The starting design is a nanobody (VHH) that sits against glutaredoxin, a small redox protein, using its three CDR loops and part of its framework. Every structure and binding outcome described here is computed, and none has been measured.

Target sequence: MTDAATRIGDLVKTNDVVLFMKGTPLFPQCGFSSRAIAILDRLGATYETVDVLQDPEIRQGIKAYSDWPTIPQLYVKGEFVGGSDIMMEMFESGELQQLVTAEA

Starting binder: QVQLVESGGGLVQPRGSLRLSCAASGFTSPRGVMSWYRQAPGKEREMVSTISIREGETNYSDSVKGRFTISRDNAKNTVYLHMNSLKPEDTAVYYCNARTARENPWGQGTQVTVSS

Numbering runs sequentially along each chain, without an antibody scheme. Binder V33, T50, E57 and N59 lie along the target loop from D67 to T70, while framework residues Y37 and M47 meet target D67. In CDR3, R99 rests on target W68 and F80, and A101 on target I86. Binder R31, R54 and R102 form salt bridges with target E92, D85 and E95, respectively. Each trial is compared with the baseline, the best design so far.

Trial 1 introduces G32L+V33W, and the binder is predicted to underperform the baseline. In CDR1, G32 only grazes target W68 and I86, while V33 packs against target W68 and P69. The variant has no reliable pose. Both replacements are much larger, so crowding around target W68 is a plausible cause.

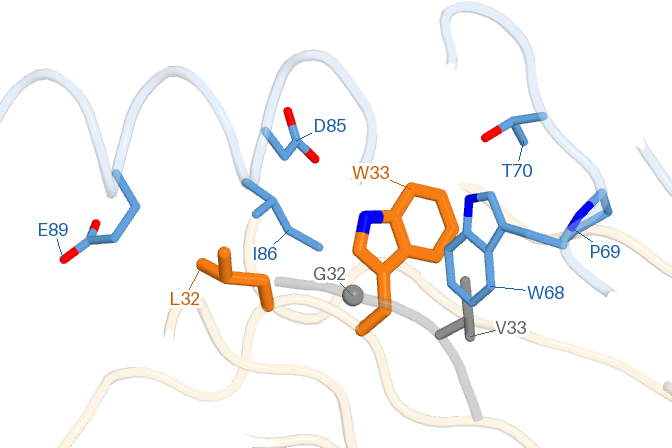
G32L+V33W near target W68, P69 and I86, with old side chains in gray, new ones in orange and target residues in blue. Dashes in these pictures mark polar contacts in a single prediction; the description keeps to bonds found in a majority of the models.

Trial 2 makes the change N59W+A101R, and the predicted outcome is a decline in binding. N59 in CDR2 lies against target P69, and A101 in CDR3 against target I86. The variant cannot be placed with confidence. A long, charged arginine may suit the nonpolar I86 poorly, though the bulky tryptophan could equally be responsible.

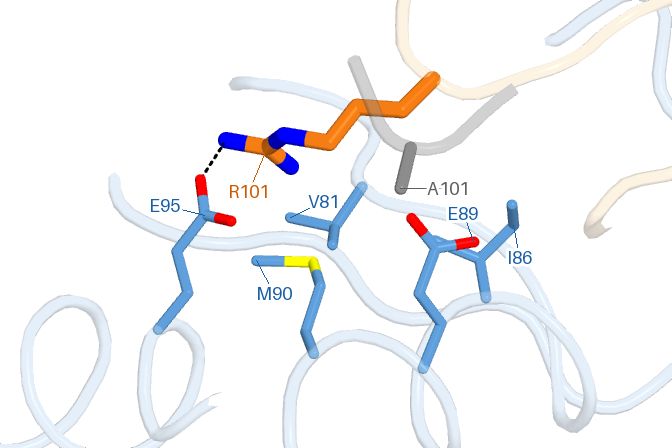
A101R with target I86, E89 and M90.

In trial 3, E55Y+R31I is predicted to disfavor binding. E55 in CDR2 packs on target F32, with its negative charge close to target D85. R31 in CDR1 lies over target D85 and E89 and pairs with target E92. The substitutions remove a likely repulsion but also a salt bridge, and without a dependable pose their effects cannot be separated.

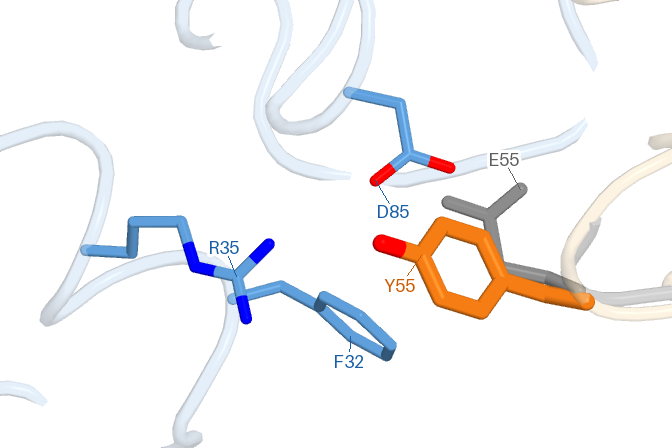
E55Y with target F32, R35 and D85.

The R31I+V33T variant of trial 4 is expected to bind less tightly than the baseline, and its position on the target is uncertain. The arginine that pairs with target E92 is again gone. Threonine keeps the shape of V33 but swaps a methyl for a hydroxyl, which may be a poor match for the rings of target W68 and P69.

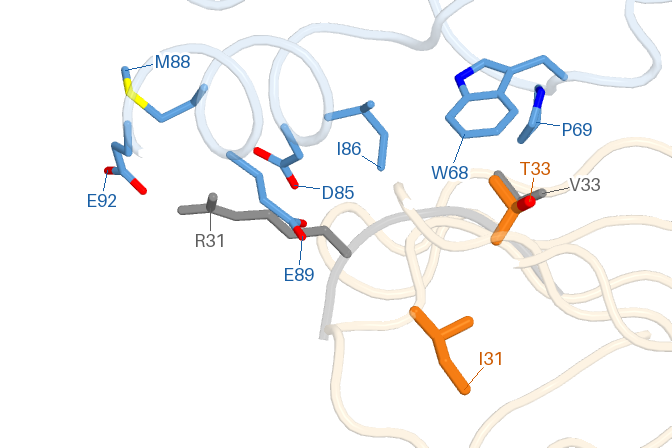
R31I+V33T with target W68, P69, E89 and E92.

Set against the baseline, S29Y+R31A in trial 5 is computed to be worse. S29 hydrogen-bonds to target E89 and R31 pairs with target E92, so both CDR1 links to this acidic helix change at once. No convincing pose emerges, perhaps because nothing replaces them.

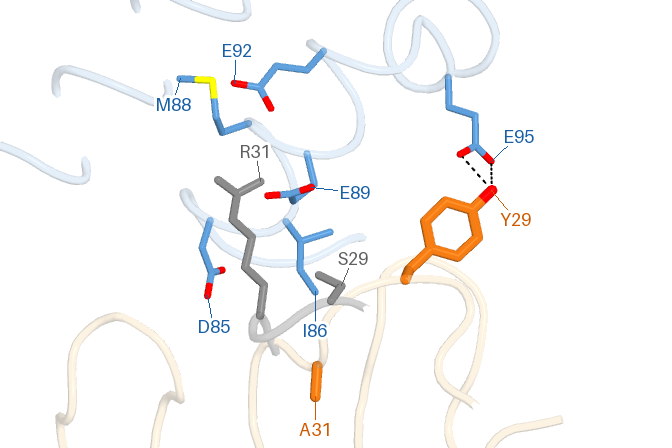
S29Y+R31A with target D85, E89 and E92.

The binder with S52R+R99M, trial 6, is predicted to underperform the baseline. S52 in CDR2 only brushes target P69 and T70. R99 hydrogen-bonds to the backbone of target S66 and D67 and packs on target W68 and F80. The variant's placement is unresolved. Methionine could mimic that packing but cannot donate the hydrogen bonds, and arginine may be too large for position 52.

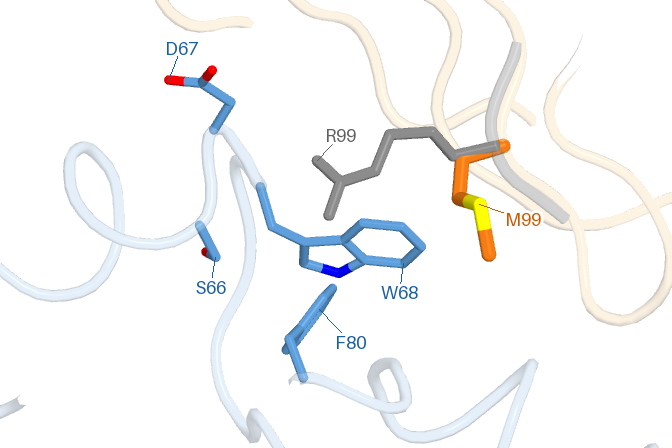
R99M with target S66, D67, W68 and F80.

Carrying E55Q+N59R in trial 7, the binder is predicted to outperform the baseline by a wide margin. Q55 keeps the contact with target F32, adds one with target T70 and brings no negative charge near target D85. Position 59 shifts from target P69 to target K63 and A64. Elsewhere, the backbone of binder G32 gains a hydrogen bond to target D85, while binder R54 loses its salt bridge to that residue. Relieving repulsion while keeping a polar side chain of the same size may help, as may the longer reach of R59. Both substitutions enter the baseline.

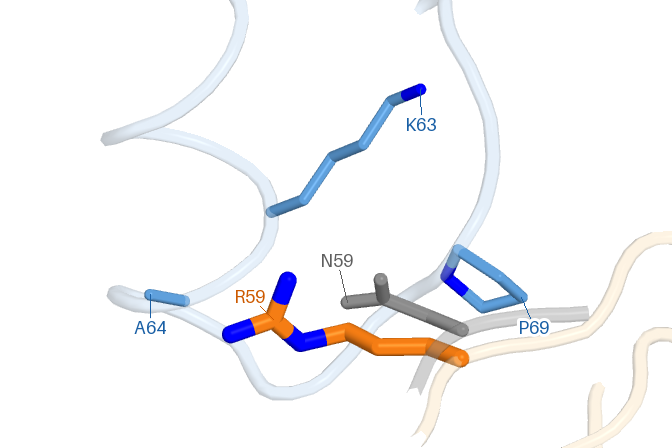
N59R with target K63, A64 and P69.

Trial 8 applies G32W+E57Y, and the predicted outcome is a steep decline. The backbone of G32 bonds to target D85, and E57 in CDR2 rests on target T70. No trustworthy pose is found with the two aromatic rings. As with leucine in trial 1, position 32 may lack room for a large side chain.

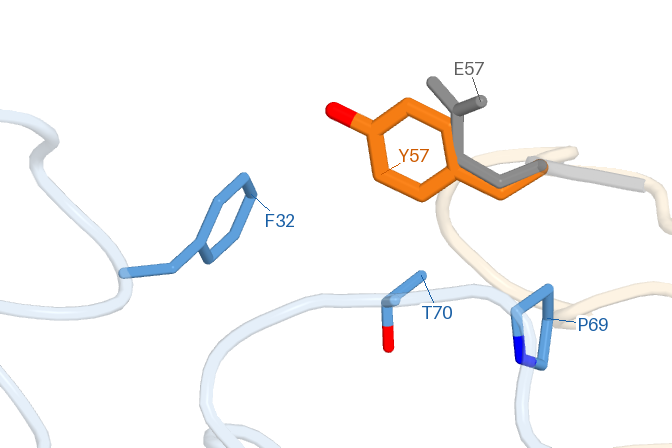
E57Y with target F32, P69 and T70.

In trial 9, Q55L+R99L is predicted to strongly disfavor binding, and the pose becomes uncertain. Q55 lies against target F32 and T70, and R99 bonds to the backbone of target S66 and D67. Leucine offers no side-chain hydrogen bonds at either site. Together with trial 6, this suggests that nonpolar packing alone cannot stand in for R99.

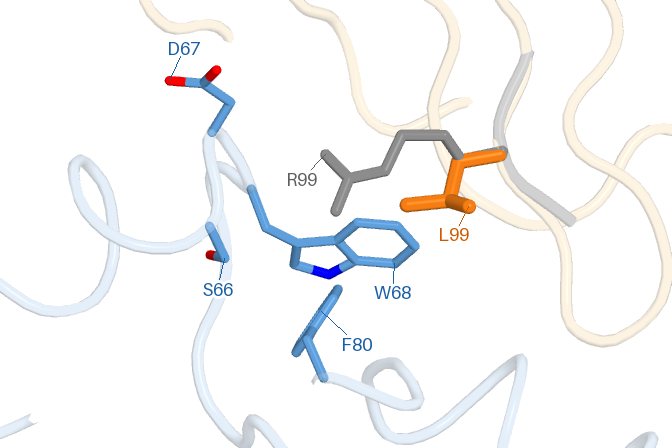
R99L with target S66, D67, W68 and F80.

The R31P+R59P variant of trial 10 is expected to bind far less tightly than the baseline. It gives up the arginine that pairs with target E92 and the one that reaches target K63 and A64, and it has no well-defined pose. Proline also restricts the backbone and removes its amide hydrogen, which could distort either CDR.

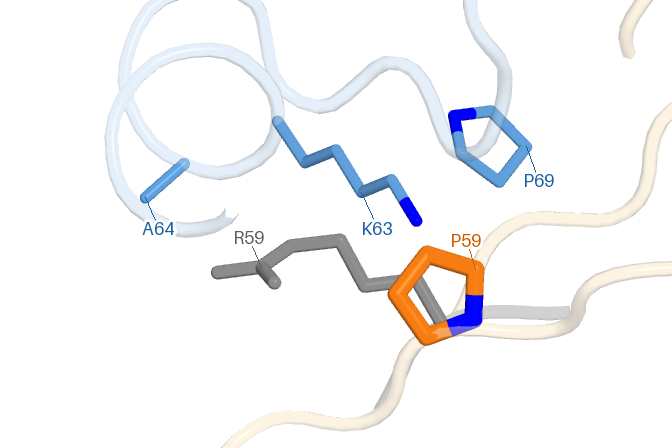
R59P with target K63, A64 and P69.

Compared with the baseline, G32S+V33P in trial 11 is computed to be much worse. Here the backbone bond from G32 to target D85 adjoins the packing of V33 on target W68 and P69. The variant cannot be located reliably. Neither replacement is bulky, so a reshaped backbone or a poorly placed hydroxyl seems likelier than crowding.

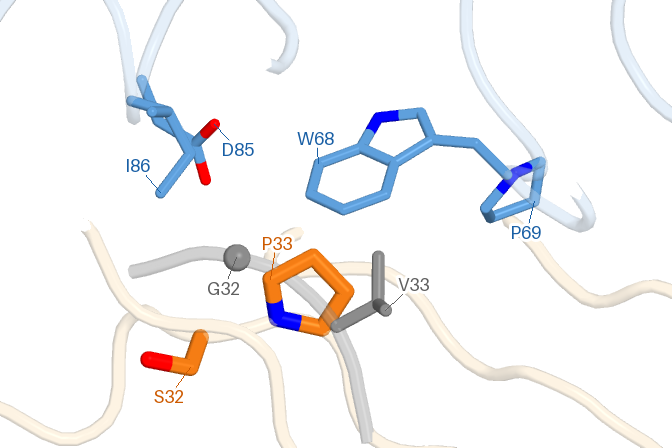
G32S+V33P with target W68, P69, D85 and I86.

The binder with T58Y+R59L, trial 12, is predicted to outbind the baseline. Position 58 in CDR2 makes only glancing contact with target P69, before and after. L59 keeps the contact with target K63 and exchanges target A64 for D67 and P69. Leucine plausibly fits the proline ring and the aliphatic part of the lysine without adding a positive charge beside it, although Y58 may also contribute. The baseline takes both substitutions.

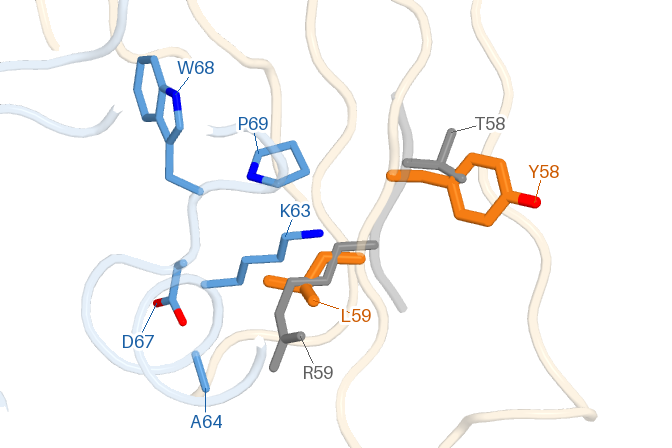
T58Y+R59L with target K63, D67 and P69.

With R31I+G32A in trial 13, the binder is predicted to outperform the baseline. R31, by now packed on target D85 and paired with target E89, gives way to an isoleucine with no consistent target contact. Position 32 trades its backbone bond to target D85 for packing on target W68 and I86, where a single methyl may be just enough to fill a small nonpolar gap.

Binder R54 regains its salt bridge with target D85, though it also nears the like charge of target R35. Binder R99 moves its hydrogen bonding from the backbone of target S66 and D67 to that of target V81. Both substitutions are carried forward. R31I also appears in trials 3 and 4, so its effect seems to depend on the changes around it.

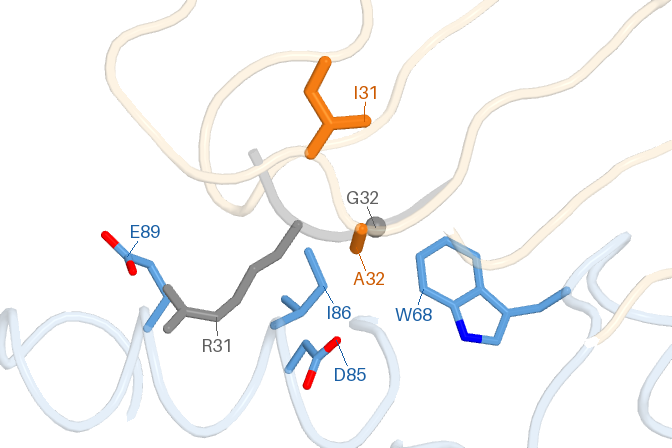
R31I+G32A with target W68, D85, I86 and E89.

Trial 14 makes the change S52M+L59M, and the predicted outcome is a large drop in binding, with no dependable pose. S52 sits at the edge of target P69 and T70, and L59 packs on target K63, D67 and P69. As in trial 6, a long side chain at 52 may not fit. Flexible methionine may also pack less snugly than leucine at 59.

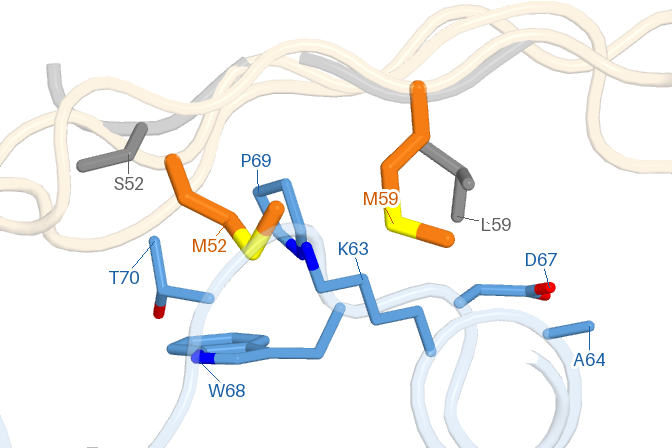
S52M+L59M with target K63, D67, P69 and T70.

In trial 15, T50L+R54L is predicted to disfavor binding sharply. In CDR2, L50 extends the threonine's contact with target P69 to target D67 and W68, but binder L59 no longer packs on D67. L54 merely skims target F32, shedding both the proximity to target R35 and the salt bridge with target D85. The added packing does not appear to make up for the losses, though L50 could itself be crowding the loop.

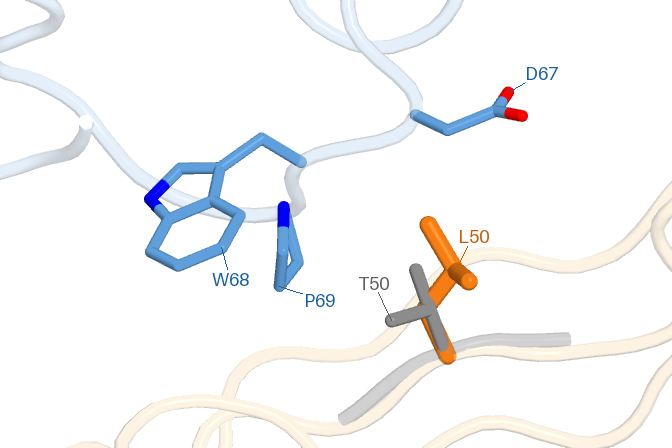
T50L with target D67, W68 and P69.

The A32G+L59N variant of trial 16 is expected to bind much less tightly than the baseline, and its placement is uncertain. It restores two starting residues, removing the methyl that meets target W68 and I86 and the leucine that meets target K63, D67 and P69. This supports a role for at least one of these nonpolar contacts.

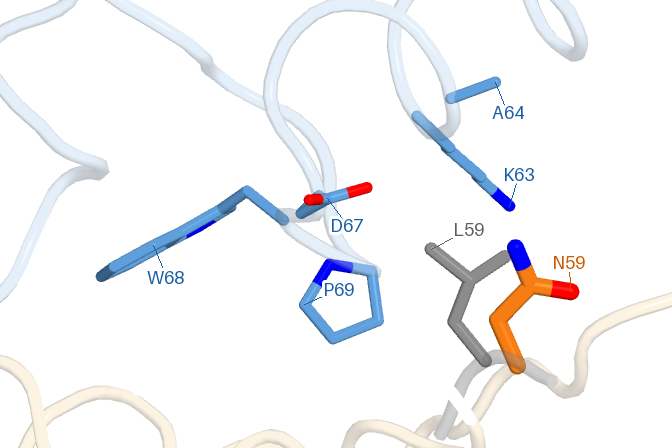
L59N with target K63, D67 and P69.

Against the baseline, V33Y+R54Y in trial 17 is computed to be far worse, and no credible pose results. Tyrosine may overfill the space V33 occupies against target W68 and P69, echoing trial 1. At 54, it cannot supply the charge that pairs with target D85.

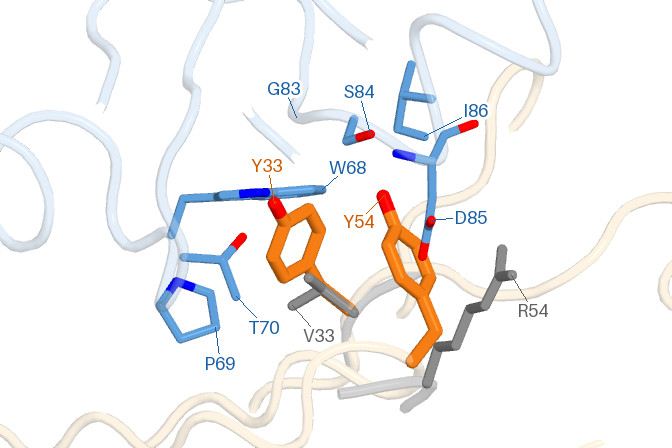
V33Y+R54Y with target W68, P69 and D85.

The best design overall comes from trial 13 and carries R31I+G32A+E55Q+T58Y+R59L if traced from the intermediate R59, or R31I+G32A+E55Q+T58Y+N59L relative to the start. It is predicted to bind far better than the starting design, with a confidently modelled interface.

Final binder: QVQLVESGGGLVQPRGSLRLSCAASGFTSPIAVMSWYRQAPGKEREMVSTISIRQGEYLYSDSVKGRFTISRDNAKNTVYLHMNSLKPEDTAVYYCNARTARENPWGQGTQVTVSS

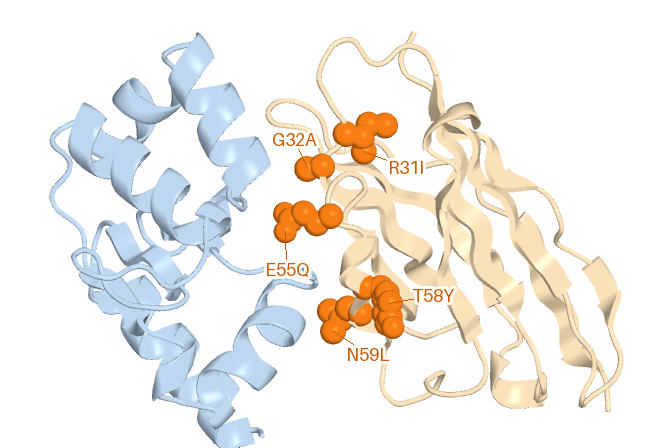
The final complex, with the target in pale blue, the binder in pale orange and side chains that differ from the start as orange spheres.

The predictions favor compact nonpolar side chains around target W68, P69 and I86: alanine at binder 32 and 101, valine at 33 and leucine at 59, with T50 alongside. Around this core they favor polar partners. Binder R54 pairs with target D85, R102 pairs with target E89 and E95, and R99 both packs on target W68 and bonds to the target backbone. Neutral, polar Q55 rests on target F32, E57 on target T70, and framework Y37 and M47 hold target D67.

The predictions argue against bulky residues at binder 32, 33 and 52, prolines in the contacting CDR segments, a negative charge at 55 near target D85, and nonpolar replacements for R54 or R99. Every trial changes two residues together, so these preferences are inferences for any single position.